# A nanobody meets a plasmid stabilization protein

Let us begin with a tryptophan. It sits on a strand of our target, a plasmid stabilization protein from Sorangium cellulosum, beside a helical surface that mixes aromatic, aliphatic and charged side chains. Facing it is a nanobody of 124 residues.

Here is the target: MKWTVDWTPTAIDSFQRIPWRDAERVAAAVYRLADTGEGALYVMPSDPTVMARLRIGSYRVRLTRDVRERVLRIWWVYRV

And here is the starting binder: QVQLVESGGGLVQAGGSLKVSCAASGRFSSLYAMAWFRQAPGKEREFVSGITLVGRTEYADSVKGRFTISRDNTKNTVSLQMDSLKPEDTAVYYCAASRYPPSLFSPPEGYDYWGQGTQVTVSS

This is the structural model for those sequences.
């Protein structure tokens, strides 16, 4: 089931702060999640906003899922 | 739904500079890639330059070093600064956008949205 990806301004800023090849690889994983549902996705059990984390190697993407509108909203990327 | 509107075209002397801009309305934050194409009379539409929301840029060989693409997500614009203009740069310049990361920037089929174009004319 296909979802729309929505990039928040904070997500764009955080993606622009990492090497562009890494950012493109991480973004590709976001679109794969939106298109196929595949990905290493972890949902924080205690978060009332149902914030999720998608893991791509040493990177994590924080996102929310709007089921009603079928939107994956991307908040930021970080490296661990 | 996204609408793209180009502006900034005009007449300029060879060796001069011009900046064209593209304003996106609607869900600009959903656009991954934006690009400029151009079409001269009697020729095929050709890729000029592209930029992704993560900052990757590409340029056609014929414009490298002379043109600079930039993107301002806070103003929902993409711009093309054109320096050292030549008569062969004369064309209608089109803004294009895609919701998905392109594997290649140059095929026009990779873009979902197109503007109406703005005329750039470079006189000798």
């Amino acid at each position: 089931m296909k979802w729309t990806v929505d990039w928040t301004p904070t997500a764009i800023d955080s993606f622009q702060r990492i090497p562009w090849r890494d950012a493109e690889r991480v973004a590709a994983a976001v679109y794969r999640l939106a298109d196929t549902g595949e990905g290493a996705l972890y949902v924080m059990p205690s978060d009332p906003t149902v914030m999720a984390r998608l893991r791509i190697g040493s990177y994590r993407v924080r996102l929310t899922r709007d089921v009603r509108e079928r939107v994956l909203r991307i908040w930021w990327v970080y490296r661990v | 739904q996204v609408q793209l509107v180009e502006s900034g075209g005009g007449l300029v002397q060879a060796g001069g500079s011009l900046k064209v801009s593209c304003a996106a309305s609607g869900r600009f934050s959903s656009l991954y890639a934006m690009a400029w194409f151009r079409q001269a009379p009697g020729k095929e539409r050709e890729f000029v330059s592209g930029i992704t929301l993560v900052g990757r840029t590409e340029y056609a060989d014929s414009v490298k070093g002379r043109f600079t693409i930039s993107r301002d997500n806070t103003k929902n614009t993409v711009s093309l600064q054109m320096d050292s203009l030549k008569p062969e740069d004369t064309a209608v310049y089109y803004c294009a956008a895609s919701r998905y990361p392109p594997s290649l920037f140059s095929p026009p089929e990779g873009y979902d949205y197109w503007g109406q174009g703005t005329q750039v004319t470079v006189s000798s």

Every structure and binding effect you will meet is computed, and none is measured. Numbering runs sequentially along each chain and follows no antibody scheme.

In the starting model, the binder's CDR1 lies along the strand that carries our tryptophan, Trp7. CDR2 reaches from that ring across to the target's Trp20 and Glu24, while CDR3 gathers around the target's Tyr31. Each design makes one mutation in the best binder so far, which I will call the incumbent.

## 1. Y32R

Swapping in Y32R is predicted to leave the nanobody a much weaker binder. In the incumbent, this CDR1 tyrosine rests against Ala27 and Tyr31 on the target's helical surface. With arginine, the model cannot place the binder reliably, so we have no new contacts to read. My inference is that a positive charge is poorly suited to this largely nonpolar patch. We keep the tyrosine.

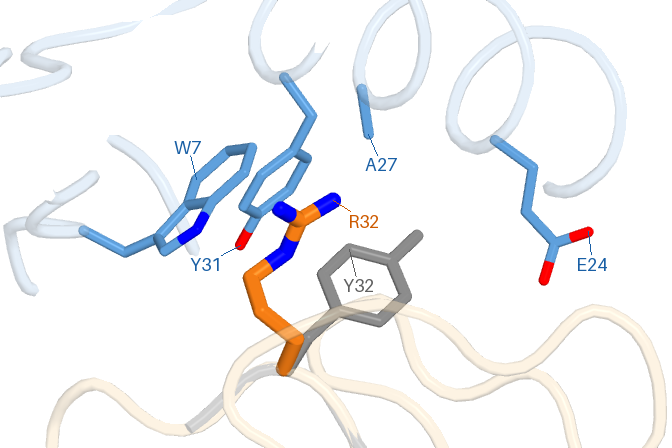
Y32R is laid onto the incumbent's pose, with the old side chain in gray, the new one in orange, and target residues Trp7, Glu24, Ala27 and Tyr31 in blue. The close-ups each come from a single predicted structure, whose polar contacts are dashed; the text goes by what most predictions agree on, which may be fewer bonds.

## 2. L53N

Incorporating L53N is expected to reduce affinity sharply. Leu53, in CDR2, leans on the target's Trp7, and the asparagine design has no dependable docked arrangement. The two side chains are similar in shape, but an amide wants hydrogen-bond partners, which suggests that the loss comes from putting polar atoms against the ring. Leucine stays.

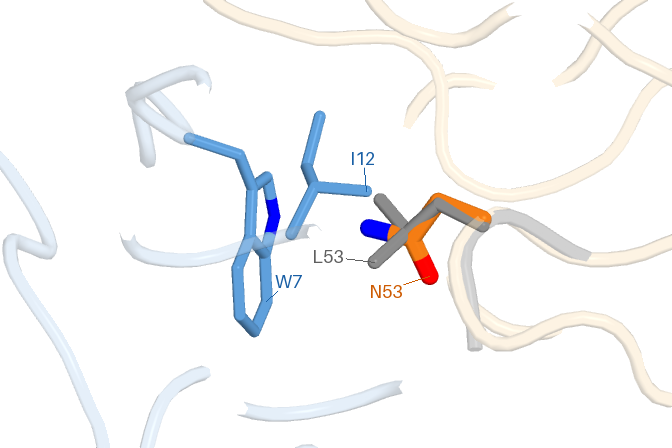
L53N is superimposed on the incumbent's pose beside the target's Trp7 and Ile12.

## 3. Y100D

The Y100D variant's predicted affinity for the target is roughly maintained. Tyr100, in CDR3, lies against the target's Tyr31, whereas aspartate only grazes it. We lose a ring and add a charge at little apparent cost, so this particular contact probably contributes little. A tie does not displace the incumbent.

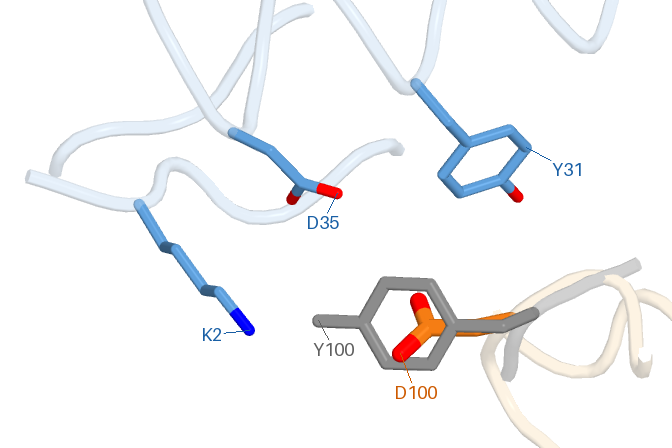
Y100D appears with the target's Lys2, Tyr31 and Asp35.

## 4. L53T

According to the prediction, the L53T variant binds worse than the incumbent. Again we give up the leucine that covers the target's Trp7, and again the binder's placement becomes uncertain. The penalty is milder than with asparagine, perhaps because threonine, though short and polar, still offers a methyl group. We stay with leucine.

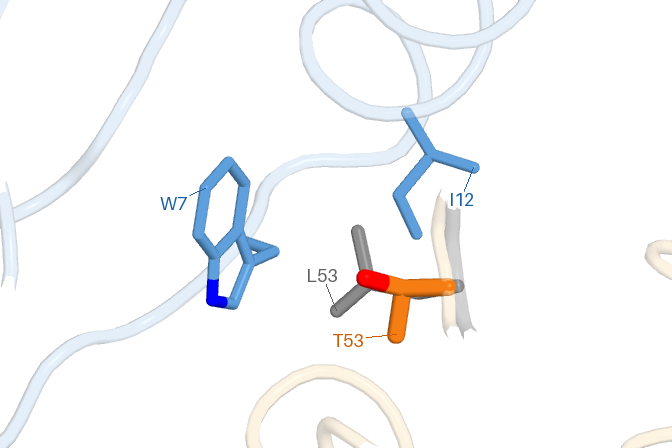
L53T is laid onto the incumbent's pose near the target's Trp7 and Ile12.

## 5. S29L

We assess S29L, and the modelled binder falls far short of the incumbent. Ser29, in CDR1, hydrogen-bonds to the target's Asp6, and its backbone pairs with the backbone of Trp7. The leucine design yields no trustworthy complex. Leucine has no hydroxyl, and its bulk may also keep the two backbones apart. The serine is retained.

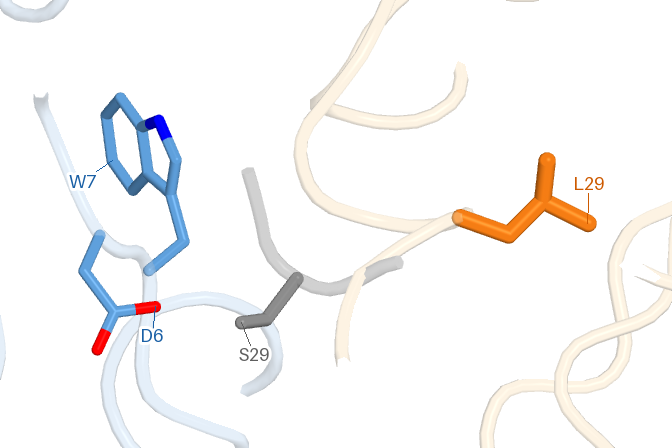
S29L is overlaid on the incumbent's pose alongside the target's Asp6 and Trp7.

## 6. R56F

The R56F variant, modelled with the target, is seemingly a weaker binder. Notice that Arg56, in CDR2, does two jobs: it lies against the target's Trp20 and Glu24, and it forms a salt bridge with that glutamate. Phenylalanine could in principle do the first but never the second, and the model settles on no clear binding position. The lost charge is a plausible cause, and we keep arginine.

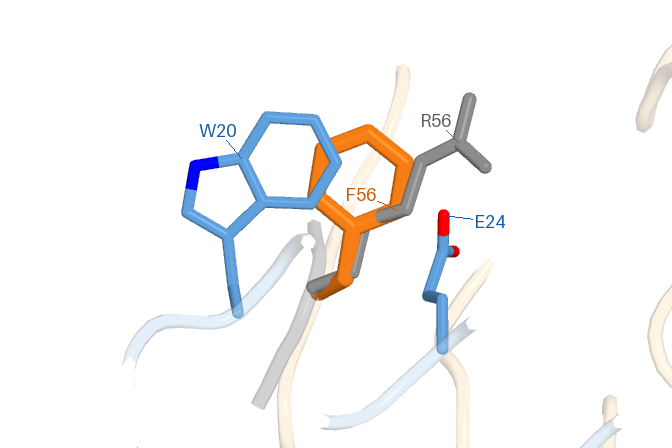
R56F is shown with the target's Trp20 and Glu24.

## 7. R99H

Swapping in R99H leaves the nanobody about as good a binder in the prediction. Arg99, in CDR3, hydrogen-bonds to the target's Tyr31 through its backbone, and histidine does the same. A bond made by the main chain can survive a change of side chain, which would explain the tie. The starting design remains the incumbent.

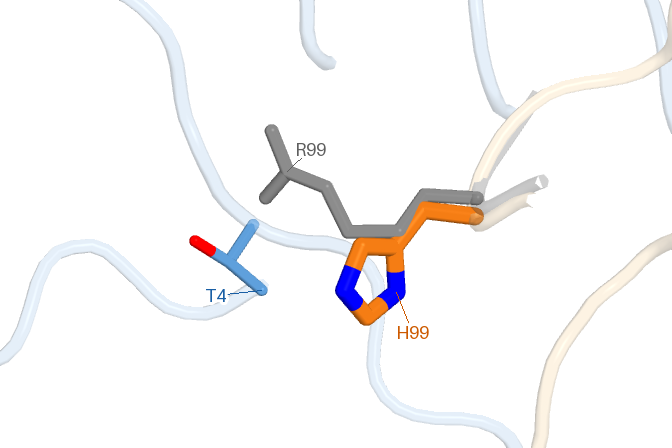
R99H is drawn with the target's Thr4.

## 8. V54F

Incorporating V54F is predicted to boost affinity. Valine at this CDR2 position touches the target's Phe15 and Ala23. Phenylalanine keeps Phe15, gives up Ala23, and reaches Trp7 and Ile12, so that one side chain now spans strand and helix. The likely lesson is that this hydrophobic patch has more room than valine can fill. This design becomes the incumbent.

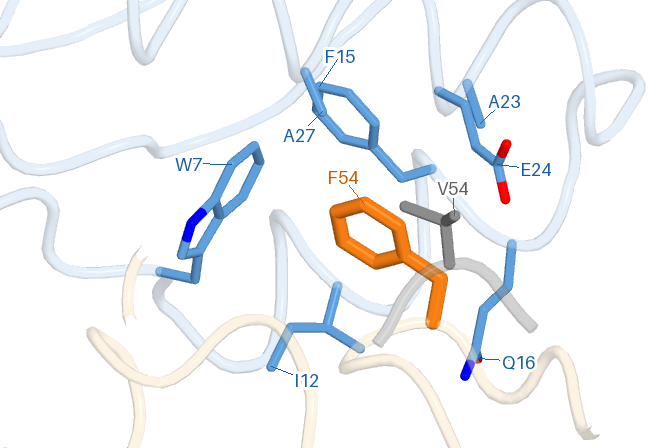
V54F sits among target residues including Trp7, Ile12, Phe15 and Ala23.

## 9. P101F

The P101F variant's computed affinity increases. Pro101, in CDR3, rests on the target's Tyr31, yet the phenylalanine finds no consistent partner in this model. The gains appear nearby, where the binder's Arg99 now presses against Tyr31 and forms a salt bridge with the target's Asp35. Proline restricts the backbone, so replacing it may let the loop settle differently. We carry Phe101 forward with Phe54.

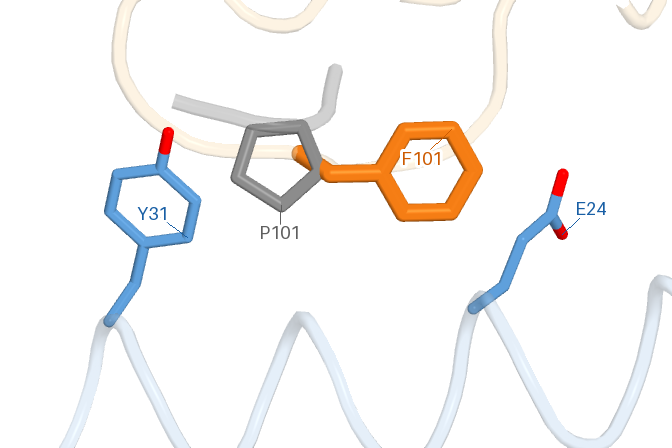
P101F is shown near the target's Glu24 and Tyr31.

## 10. Y32R

According to the prediction, Y32R in this new background binds far worse than the incumbent. The binder's Tyr32 still meets the target's Tyr31, and arginine once more leaves the complex poorly defined. The two added phenylalanines apparently do nothing to make arginine acceptable here, and the mutation is dropped.

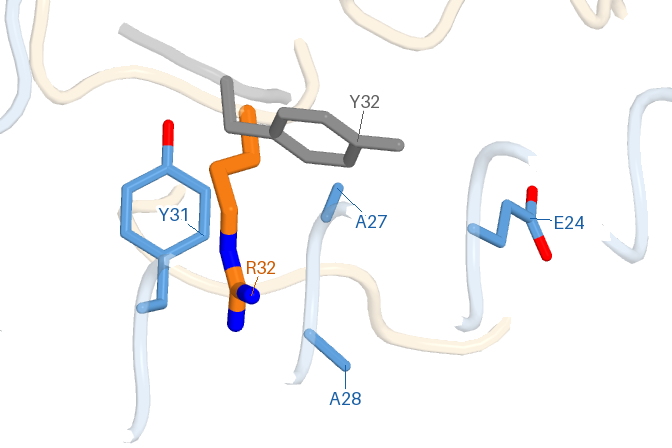
Y32R appears with the target's Glu24, Ala27, Ala28 and Tyr31.

## 11. Y32Q

We assess Y32Q, and the binder is predicted to perform much like the incumbent. Glutamine lies against the target's Tyr31, as tyrosine does. So the position does not seem to demand a ring, and it tolerates some polarity; an uncharged side chain with enough reach may suffice. With no clear gain, Tyr32 stays.

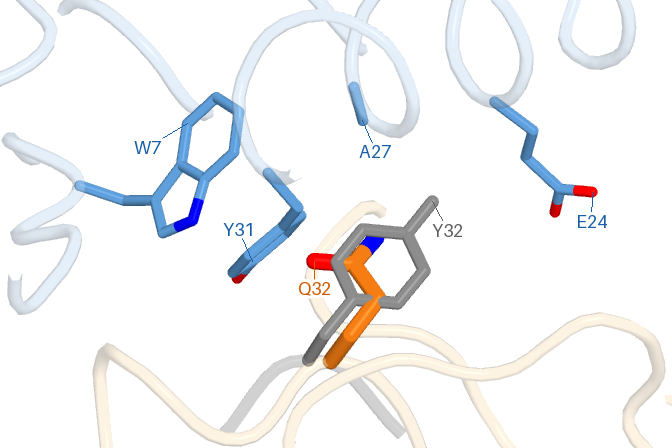
Y32Q is drawn with the target's Trp7, Glu24, Ala27 and Tyr31.

## 12. L53I

Modelled in complex with the target, the L53I variant is seemingly a stronger binder. By now Leu53 touches both Trp7 and Ile12 of the target, and isoleucine has the same partners, so the contacts alone do not explain the gain. Branching closer to the backbone may give a snugger fit. Threonine branches there too and does worse than leucine, so nonpolar bulk presumably matters as well. Ile53 joins the incumbent.

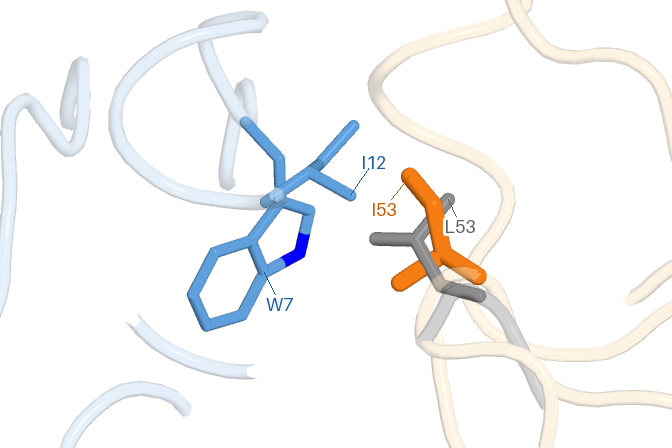
L53I is shown beside the target's Trp7 and Ile12.

## 13. R27P

Swapping in R27P is expected to leave binding about as strong as before. Arg27, in CDR1, only brushes the target's Thr4, Glu69 and Val71, and proline makes no lasting contact. This looks like the rim of the interface, where there is little to lose. The incumbent keeps its arginine.

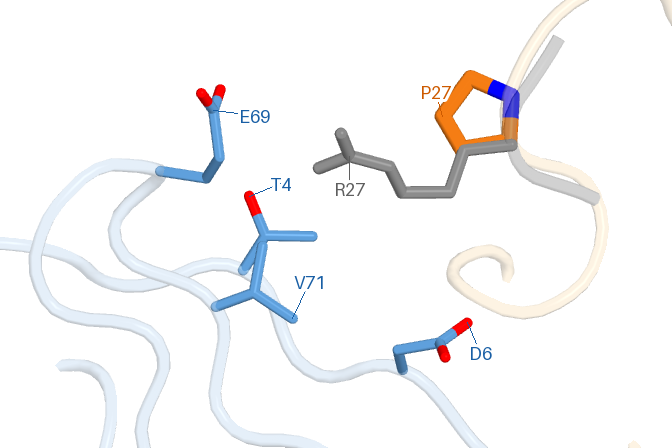
R27P appears with the target's Thr4, Asp6, Glu69 and Val71.

## 14. R56E

Incorporating R56E greatly reduces predicted affinity. The new glutamate still touches the target's Trp20, but both the packing and the salt bridge with Glu24 are gone. Elsewhere the binder's Phe28 picks up the target's Thr4, without rescuing the design. We have put a negative charge near another negative charge, probably turning attraction into repulsion. Arg56 stays.

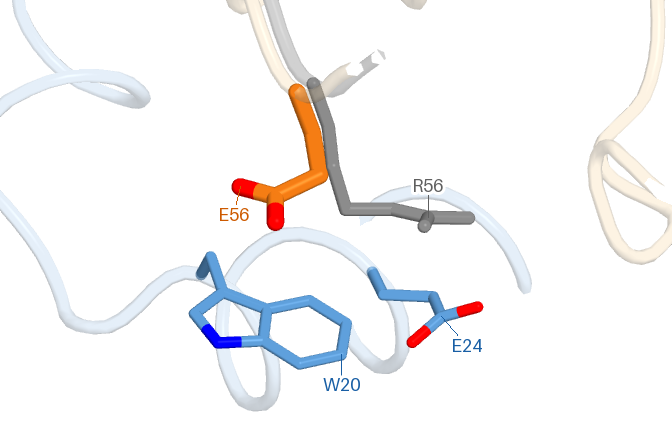
R56E is drawn with the target's Trp20 and Glu24.

## 15. Y32T

The Y32T variant's computed affinity decreases steeply. Threonine still contacts the target's Tyr31, but the binder's Arg99 loses its backbone hydrogen bond to that residue, while its Arg27 gains a hydrogen bond to the target's Thr4. These shifts hardly account for so large a drop. Given that glutamine is tolerated, I suspect that a short, branched side chain fits this spot poorly. We keep Tyr32.

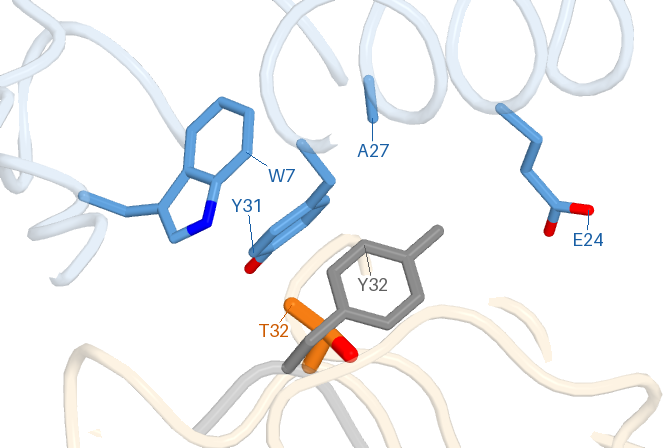
Y32T is shown with the target's Trp7, Glu24, Ala27 and Tyr31.

## 16. R56P

The prediction has the R56P variant binding far worse than the incumbent. Proline holds on to neither Trp20 nor Glu24 of the target, and it may distort CDR2 besides. Phenylalanine, glutamate and proline differ widely, but all lack arginine's long, positively charged side chain, which is the simplest reading of their losses. The incumbent stands.

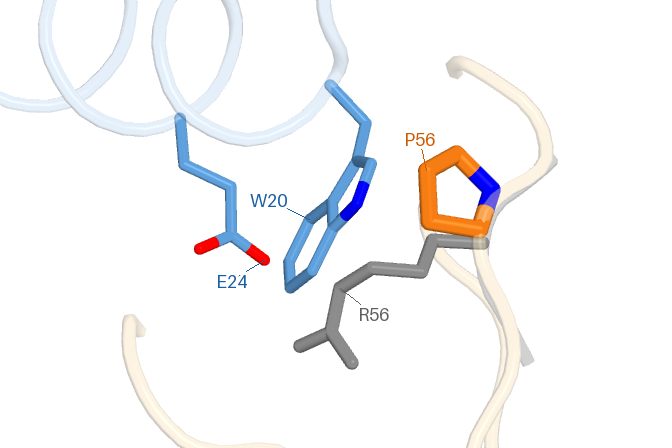
R56P appears with the target's Trp20 and Glu24.

## 17. S29L

We assess S29L in the current background, and the modelled binder badly underperforms the incumbent. Ser29 still bonds to the target's Asp6 and pairs with the backbone of Trp7, and with leucine the docking again becomes unreliable. The gains in CDR2 and CDR3 seem unable to offset a disturbance along this strand. Serine stays.

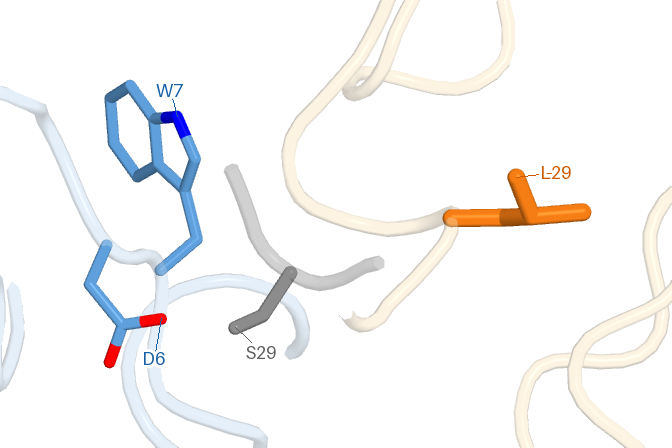
S29L is superimposed on the incumbent's pose next to the target's Asp6 and Trp7.

## 18. P102L

The P102L variant, modelled in complex with the target, appears to be a stronger binder. Neither proline nor leucine at this CDR3 position keeps a contact with the target. Elsewhere, the binder's Ser30 gains a backbone-to-backbone hydrogen bond with the target's Val5, and its Arg99 loses the backbone bond to Tyr31. The effect is presumably indirect, perhaps a change in loop shape that reseats the binder. Leu102 is carried forward.

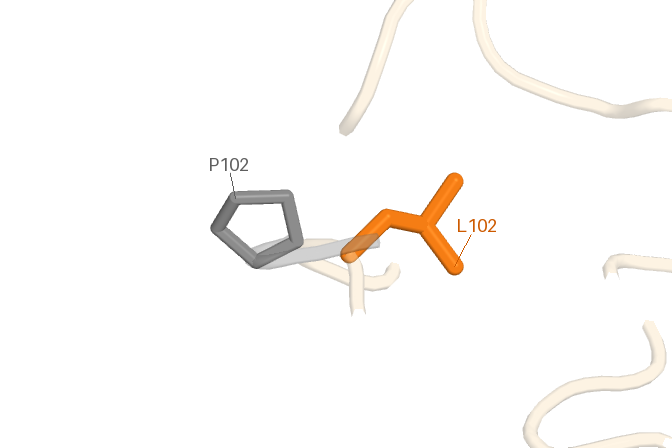
P102L is shown with no target residue close enough to be drawn.

## The resulting binder

The best design overall combines L53I, V54F, P101F and P102L, and it is predicted to bind far better than the starting nanobody.

Here is its sequence: QVQLVESGGGLVQAGGSLKVSCAASGRFSSLYAMAWFRQAPGKEREFVSGITIFGRTEYADSVKGRFTISRDNTKNTVSLQMDSLKPEDTAVYYCAASRYFLSLFSPPEGYDYWGQGTQVTVSS

Its interface is modelled with confidence, and some roles have moved. Ser30 now makes the strand contacts in place of Ser29, hydrogen-bonding to the target's Asp6 and to the backbones of Val5 and Trp7. Phe54 also reaches the target's Ala27 and bonds through its backbone to Gln16. Phe101, which arrives without a steady partner, now lies across the target's Glu24, Ala27, Ala28 and Tyr31, while the binder's Tyr100 meets Lys2.

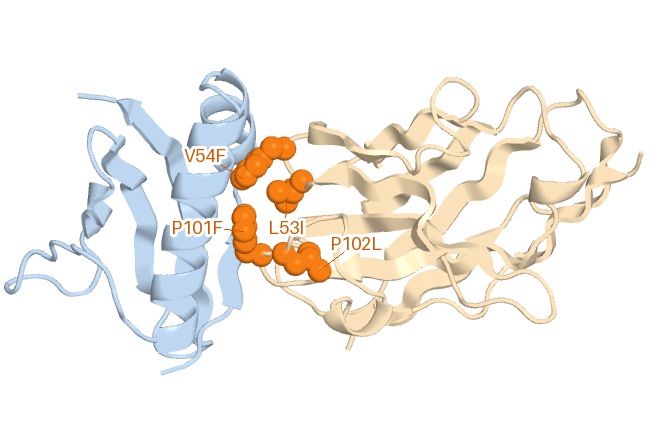
The whole final complex shows the target in pale blue and the binder in pale orange, with the side chains changed by L53I, V54F, P101F and P102L as orange spheres.

## What this target wants

The predictions favor a hydrophobic center in CDR2, with isoleucine at binder position 53 against the target's Trp7 and Ile12, and phenylalanine at 54 covering those two and Phe15. Beside it they favor arginine at 56, lying on Trp20 and pairing with Glu24. In CDR1, the models use the small serines at 29 or 30 to hydrogen-bond along the target's strand, and prefer an uncharged side chain with reach at 32, tyrosine or glutamine, against Tyr31. In CDR3, they favor phenylalanine at 101 and leucine at 102 over the prolines, possibly in part through loop shape. Binder positions 27, 99 and 100 each tolerate the one mutation tried there.

What the predictions tell us to avoid is leucine's bulk at 29, arginine or threonine at 32, small polar side chains at 53, and giving up the positive charge at 56.